Substitutions at the interface between a nanobody and peptidoglycan-associated lipoprotein

The surface that this nanobody covers on the peptidoglycan-associated lipoprotein of Mesorhizobium japonicum runs from an N-terminal loop, across a helix and a neighbouring strand, to a helix near the C-terminus. All structures and effects on binding described here are computed estimates, plausible perhaps, but never measured.

Target sequence: CASKKTPNNAADLGLNGAGAATPGSAQDFTVNIGDRIFFDTDSSSIRADAQTTLARQAQWLNQYKQYAIVVEGHADERGTREYNLALGARRAAAARDFLVSKGVASSRLKTISYGKERPVAVCDDISCWSQNRRAVTTLSGAGS

Starting nanobody sequence: QVQLVESGGGVVQPGRSLRLSCAASGFIAGIAVMGWYRQAPGKQRELVARILVNSGVTNYADSVKGRFTISRDNSKNTMYLQMNSLKPEDTAVYYCAALSFSYSGSRSYHWGQGTQVTVSS

Predicted starting complex, target first:
Amino acid sequence: CASKKTPNNAADLGLNGAGAATPGSAQDFTVNIGDRIFFDTDSSSIRADAQTTLARQAQWLNQYKQYAIVVEGHADERGTREYNLALGARRAAAARDFLVSKGVASSRLKTISYGKERPVAVCDDISCWSQNRRAVTTLSGAGS
Amino acid sequence: QVQLVESGGGVVQPGRSLRLSCAASGFIAGIAVMGWYRQAPGKQRELVARILVNSGVTNYADSVKGRFTISRDNSKNTMYLQMNSLKPEDTAVYYCAALSFSYSGSRSYHWGQGTQVTVSS
Repeated sequence: CASKKTPNNAADLGLNGAGAATPGSAQDFTVNIGDRIFFDTDSSSIRADAQTTLARQAQWLNQYKQYAIVVEGHADERGTREYNLALGARRAAAARDFLVSKGVASSRLKTISYGKERPVAVCDDISCWSQNRRAVTTLSGAGS
Repeated sequence: QVQLVESGGGVVQPGRSLRLSCAASGFIAGIAVMGWYRQAPGKQRELVARILVNSGVTNYADSVKGRFTISRDNSKNTMYLQMNSLKPEDTAVYYCAALSFSYSGSRSYHWGQGTQVTVSS
């Protein structure tokens, strides 16, 4: 039987345009590297799994130096707006500092905190809160 | 633990329109890309359209450009495919798919169950 096997995964979701991802594009970063890490409750410490992701991000960012970078910090809904704004700032700073430790020039990096104001998942339990405790690495257009 | 549920398929005459929906649930924070695939009888499953969740950037297969529009409602975690000017060649099972990164950064792909679209006179 010569029929081709249907892929078990959607590998070409990671491709640009007619199915090809341009190396070094913002899309390449988002679909091949991954732009986010997650945190434990009330923590800004970079977990071991997050260190792996951030190291891959740094390697890519060191190869494609044209991008300015904004690291966004987020928290789940528990606590005051002011507390979560501060927690988000610490999460963004921790992720930024990790990238710097891996050779990404600090002049390329900015941080911002959204606190609890930009939830991905909304419900009153751990399944949603864990999804909101995150830092997201975003690429700005051509930086200086 | 991403779950995808499609709806909106059916039988239509050439030239008519359909709108497919795909609702995502479970671990949605890791979803980076969503898209629509289709598989016609005797053919390989092919990517029709995709959308990047963060930026909203879209890409389309050449065979559907100008006729199909992919979109996403972030507040409902639902992706849509508006299919205009349908042709018999568009007859296929349409699948919702997502690329997700786990908490640990591992990539995984998720599929819906599929919805049949039949274009015939």

Numbering is sequential along each chain, with no antibody scheme applied. Initially, the binder's CDR1 loop meets target R36, F38 and Q131, CDR2 and CDR3 lie around the helix bearing target V31, and framework residues meet the N-terminal loop. Each trial makes substitutions in the parent, meaning the best binder so far.

In the first trial, the predicted consequence of F27L, I28L and Y109I is greatly weakened binding. In the parent, binder F27 rests against target F38 and Q131, binder I28 against target V120, and binder Y109 against target A10 and A11. The variant cannot be placed reliably on the target. Losing aromatic surface may matter, but the substitutions cannot be judged separately.

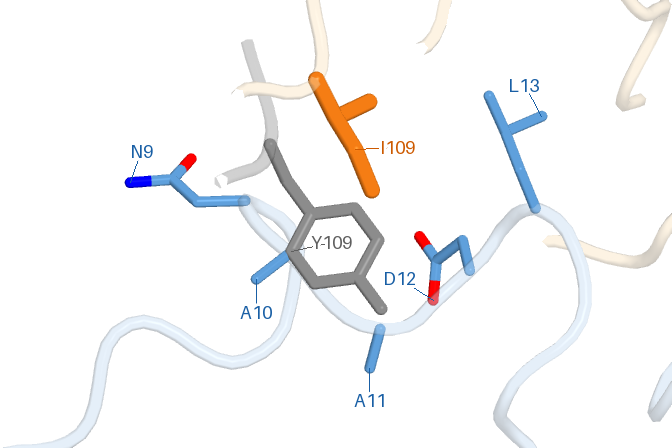
Y109I beside target A10, A11 and L13, with the old side chain gray, the new one orange and target residues blue. Each close-up shows one of several predicted models, with close polar atoms joined by dashes; the text goes by what most predictions agree on, which may be fewer bonds.

The sequence containing R50Q, A97Y and F101Y is predicted to bind more loosely. Binder Q50 only grazes target L15, which the arginine lay against, while binder Y97 reaches target L13. The tyrosine at binder position 101 hydrogen-bonds to the backbone of target T30 and V31 but gives up much of the phenylalanine's packing. The binder shifts and its R107 loses a hydrogen bond to target N32, so the new contacts apparently fail to repay the old.

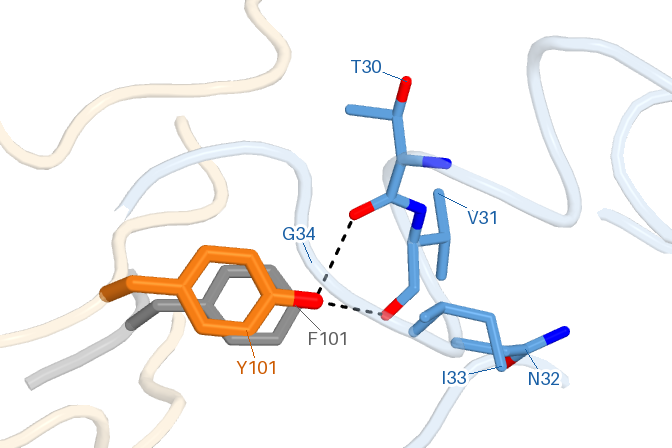
F101Y with target T30 through G34.

V33W with G35N registers as a change that probably leaves predicted affinity where it was. The larger binder W33 keeps target V31 and exchanges target L13 for L15 and A21, while binder N35 finds no lasting partner. The binder moves, and its R107 loses a hydrogen bond to the backbone of target V31. Gains and losses may cancel, and the parent stays.

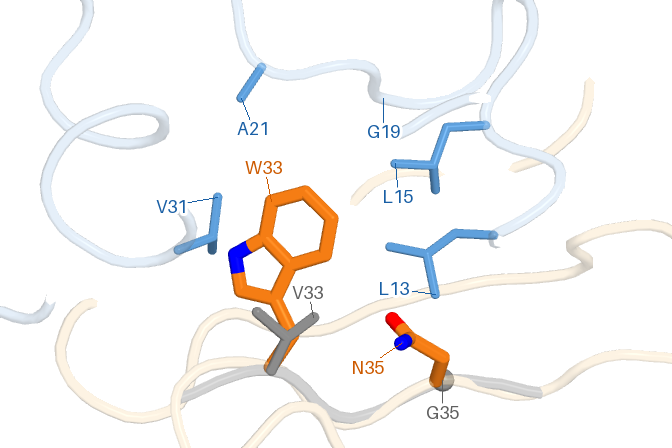
V33W and G35N with target L13, L15, A21 and V31.

Computationally, the binder carrying L52F and N54T compares favorably with the parent. Binder F52 retains target Q27 and extends to target V31. Binder T54 gives up the asparagine's hydrogen bonds to target D35 and R36, while binder S55 gains one to target Q27. A broader hydrophobic face against the helix is a plausible explanation, although neither substitution is tested alone. Both are carried forward.

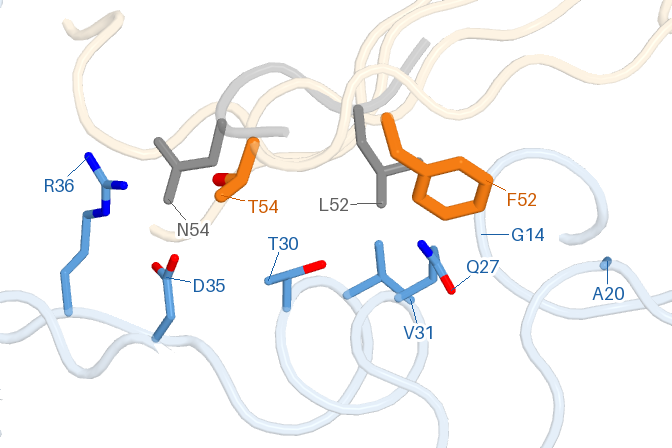
L52F and N54T with target Q27, T30, V31, D35 and R36.

Against this new parent, F27G is predicted to bind far worse. Glycine removes the ring that lay on target F38 and Q131, and no dependable complex emerges. Since this substitution stands alone, it suggests that the aromatic contact anchors CDR1, although the added flexibility of glycine may contribute.

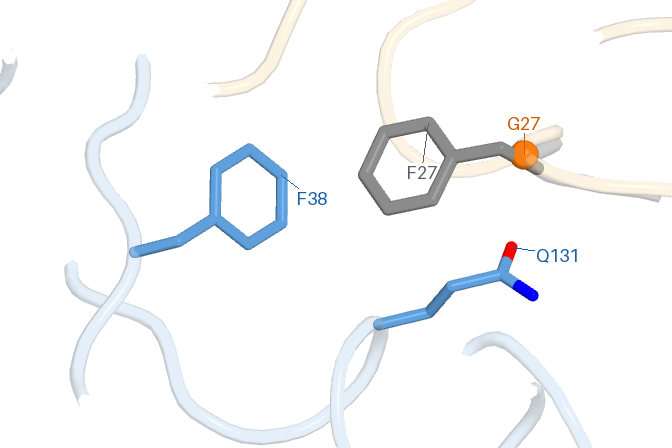
F27G with target F38 and Q131.

Applied to the same parent, G26Q is predicted to be strongly detrimental. The backbone of binder G26 hydrogen-bonds to target Q131, whereas the variant has no trustworthy placement. Glycine can adopt backbone angles that other residues find costly, and the loop may need that freedom to present its backbone to the target.

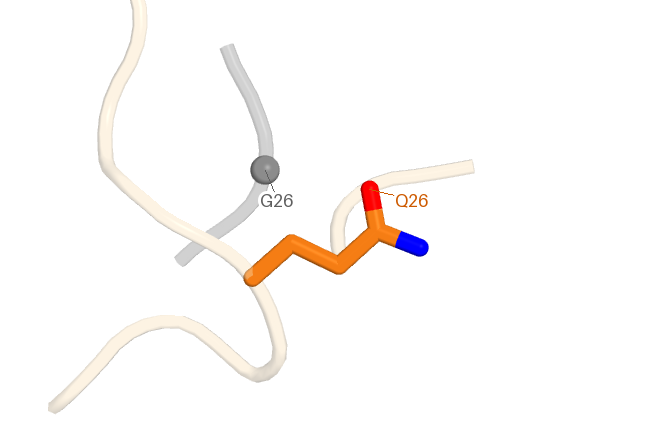
G26Q, with the old binder laid onto the new pose and no target residue near enough to draw.

The computed consequence of N59F is slightly strengthened binding. Neither asparagine nor phenylalanine at this CDR2 position holds a steady contact with the target, and binder S55 loses its hydrogen bond to target Q27. The contacts therefore do not explain the small gain. N59F joins the parent.

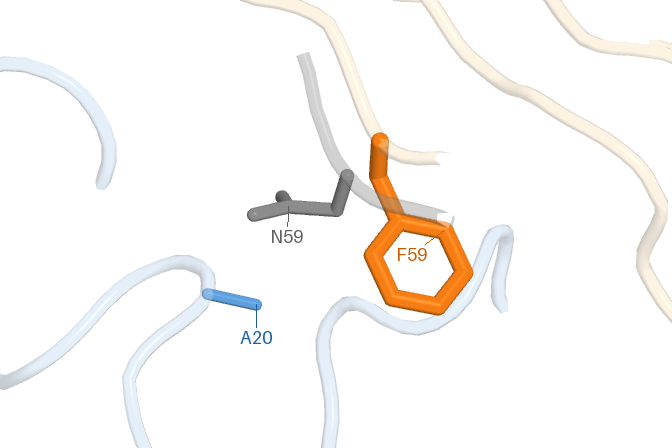
N59F with target A20.

The sequence containing I28M, A29N and A98M is expected to bind far more loosely. In the parent, the backbones of binder I28 and A29 hydrogen-bond to target Q131, and that of A29 also to target R36. The same alanine nestles among target F38, V120 and Q131, whereas binder A98 merely brushes target L13. The variant's position is uncertain. A larger, polar residue may fit the site of binder A29 poorly, but that effect is not isolated.

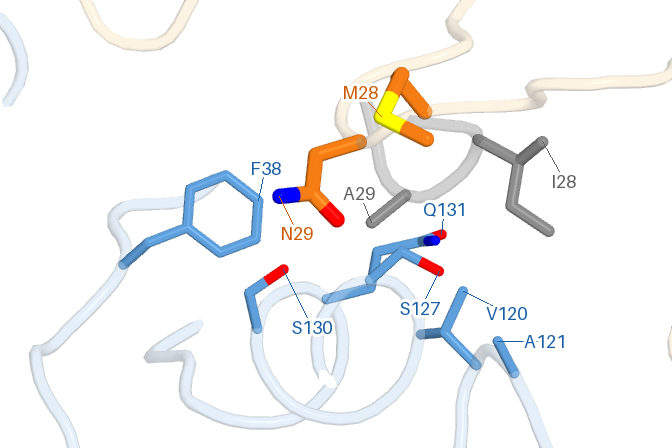
A29N and I28M with target F38, V120, S130 and Q131.

Y109L alone points to a loss of predicted affinity. Binder Y109 spans target A11, D12 and L13, and the smaller leucine keeps only A11 and L13. Elsewhere, binder L99 parts from target V31 and binder Y103 loses its hydrogen bond to the backbone of target F39. In this parent, the cost may lie as much in these distant adjustments as in the missing ring.

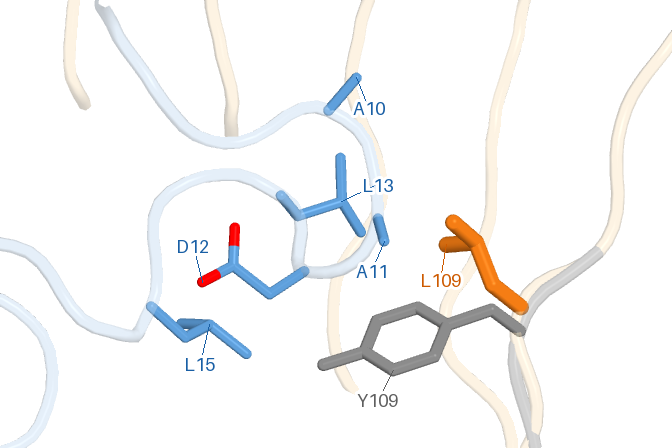
Y109L with target A10 through L13 and L15.

Computationally, the binder carrying A29M, M34W and A98Y compares very unfavorably with the parent. All three substitutions add bulk, and no reliable bound arrangement results. Binder M34 and A98 had scarcely met target L13, whereas binder A29 sat closely against target F38, V120 and Q131. Crowding there would also fit the earlier trial containing A29N, though the other large residues could disturb the nanobody's own fold.

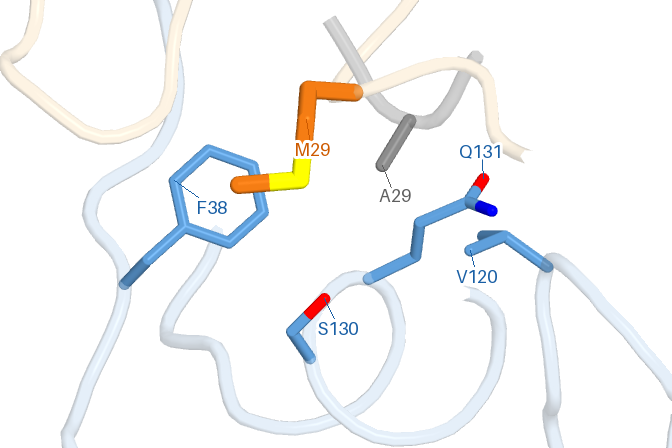
A29M with target F38, V120, S130 and Q131.

Relative to the parent, the combination of F27I, F101H and R107L is modelled to bind far worse. Binder I27 loses target F38 and only skims target Q131. Binder H101 hydrogen-bonds to the backbone of target T30 and V31, but no longer lies against target V31 and I33 as the phenylalanine did. The nonpolar binder L107 cannot reproduce the arginine's hydrogen bonds to target N32 and the V31 backbone. Any of these losses could contribute.

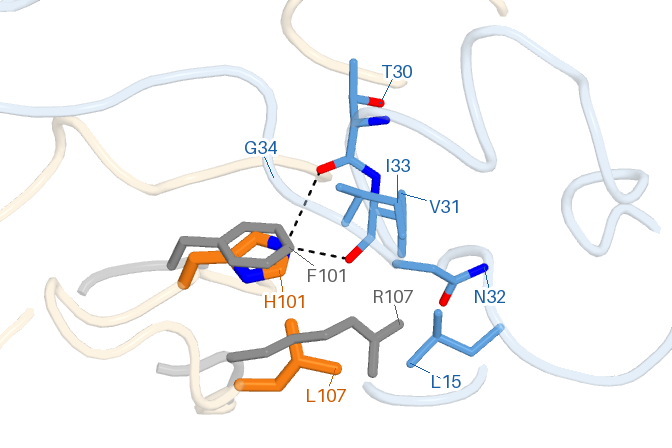
F101H and R107L with target L15 and T30 through G34.

Introduced into the parent, S55D is predicted to be neutral for binding. Serine at this CDR2 position hardly reaches target Q27, whereas aspartate rests against it and forms a hydrogen bond, as suits a carboxylate beside an amide. The cost of removing water from the charged group may offset that bond. The parent is unchanged.

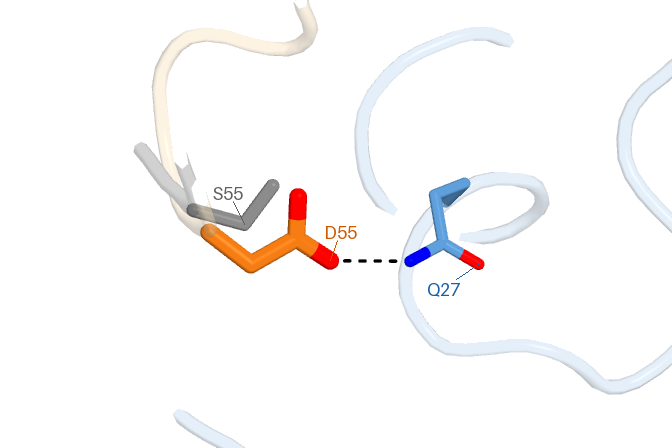
S55D with target Q27.

The expected consequence of V33L with S102G is essentially preserved binding. Binder V33 lies against target L13 and V31, while the leucine, in a shifted complex, only grazes target N16 and V31. Binder position 102 remains marginal to target F38. Binder Y37 and R50 lose hydrogen bonds to the backbone of target L13, but binder R45 gains contact with that residue, perhaps in compensation. Neither substitution is retained from this trial.

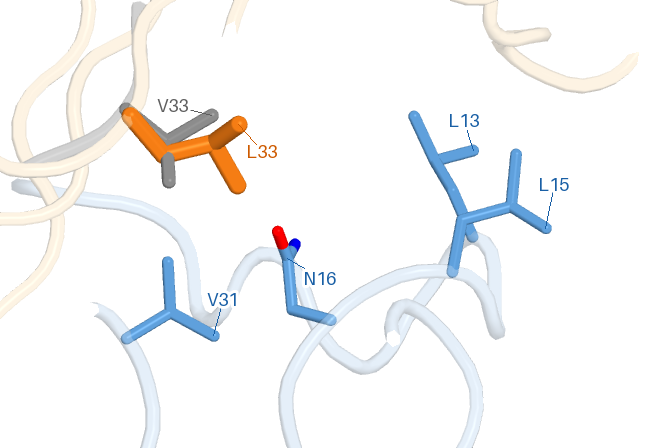
V33L with target L13, L15, N16 and V31.

The sequence containing F59N, S106E and Y109L is predicted to bind about as tightly as the parent, which stays in place. The restored binder N59 has no steady partner, and binder E106 comes only lightly against target K4. Binder L109 again touches target A11 and L13, and now makes a backbone hydrogen bond to target S3. The earlier cost of Y109L thus seems to depend on its context, though the contacts do not clearly show why.

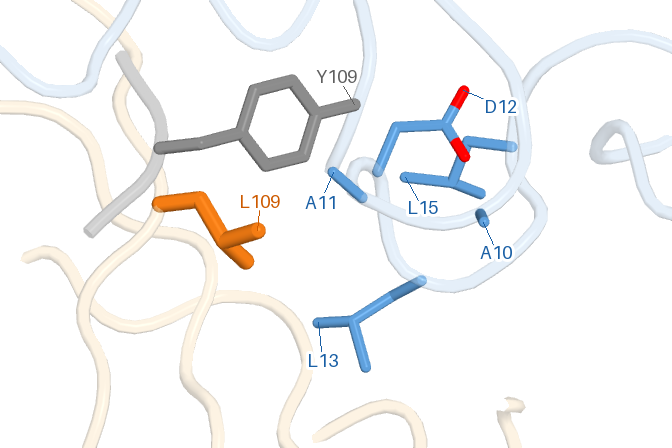
Y109L with target A10, A11, D12, L13 and L15.

F27S points to a large loss of predicted affinity. The small, polar serine cannot supply the ring that covers target F38 and Q131 in the parent, and the variant has no dependable placement. Since serine adds less flexibility than glycine, loss of the ring is the likelier cause both here and in F27G. The trials containing leucine or isoleucine at this position fit the same reading.

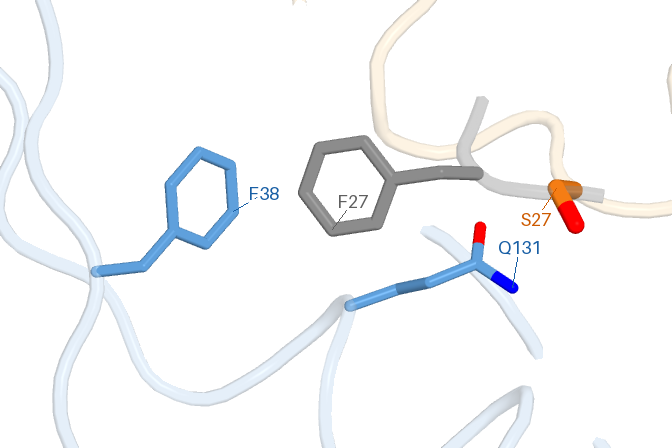
F27S with target F38 and Q131.

Computationally, the binder carrying V33L, S55D and Y109L has a slight edge over the parent. Binder L33 holds target V31 but releases target L13, binder D55 hydrogen-bonds to target Q27, and binder L109 narrows its contact to target L13. Elsewhere, binder A32 meets target V31, and binder R50 and F59 engage target G19. None of these substitutions improved the parent in its earlier trials, so the benefit may depend on their combination. All three are carried forward.

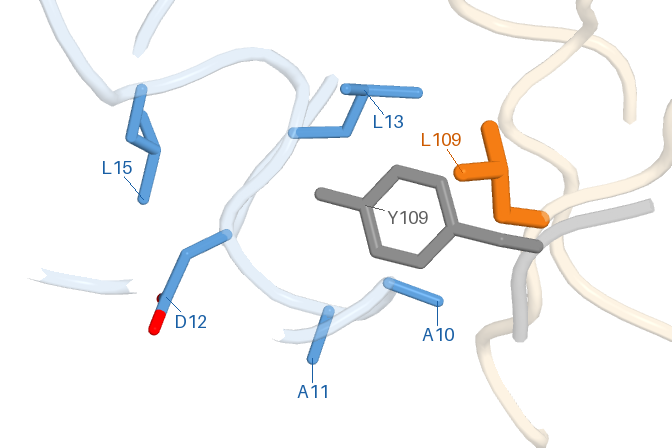
Y109L with target A10 through L13 and L15.

Against this new parent, R50Q is predicted to bind about equally well. Binder R50 hydrogen-bonds to the backbone of target L13 and G19, which the shorter glutamine only brushes. Binder F52 gains contact with target L15 and binder F101 with target N32, while binder L33 loses target V31. The arginine's bonds to the loop therefore appear dispensable here, but the substitution offers no advantage and is not kept.

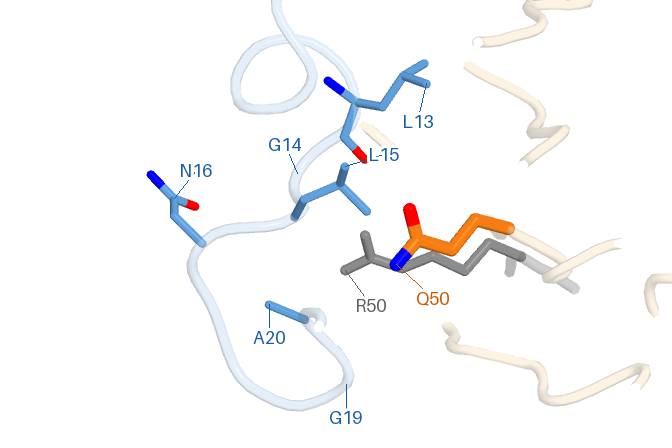
R50Q with target L13, G14, L15 and G19.

The best design carries V33L, L52F, N54T, S55D, N59F and Y109L. It is predicted to bind far better than the starting nanobody, and its interface is modelled with confidence.

Final nanobody sequence: QVQLVESGGGVVQPGRSLRLSCAASGFIAGIALMGWYRQAPGKQRELVARIFVTDGVTFYADSVKGRFTISRDNSKNTMYLQMNSLKPEDTAVYYCAALSFSYSGSRSLHWGQGTQVTVSS

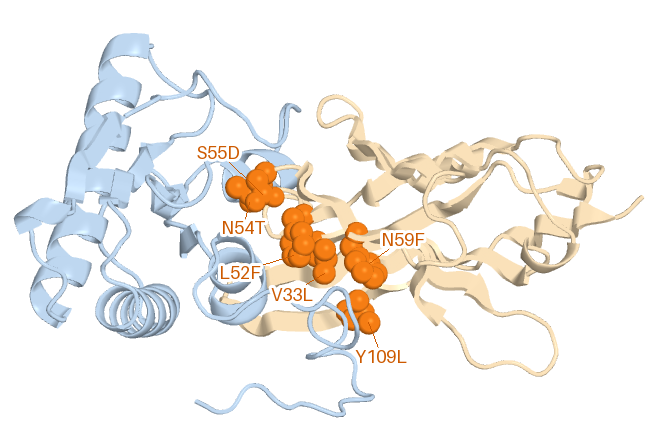
The whole final complex, with the target pale blue, the binder pale orange and side chains that differ from the start as orange spheres.

The predictions favor, above all, an intact CDR1 segment against target R36, F38, V120 and Q131. In the binder this means glycine at 26, phenylalanine at 27 and probably isoleucine at 28 and a small alanine at 29, with the backbone available for hydrogen bonding. Every trial that alters this segment fares far worse, although only positions 26 and 27 are tested singly.

Along the target helix from Q27 to I33, the favored binder offers hydrophobic side chains at 33, 52, 99 and 101, with phenylalanine at 52 and 101, flanked by hydrogen bonds from its D55 and R107. Binder Y103, never varied, adds an aromatic contact with target F38 and hydrogen bonds to target R47 and R133. The target's N-terminal loop appears more accommodating, accepting arginine or glutamine at binder position 50 and, depending on context, tyrosine or leucine at 109. The predictions argue against removing the ring at binder position 27 or replacing binder G26 and, less certainly, against enlarging its A29, making its F101 more polar or making its R107 nonpolar.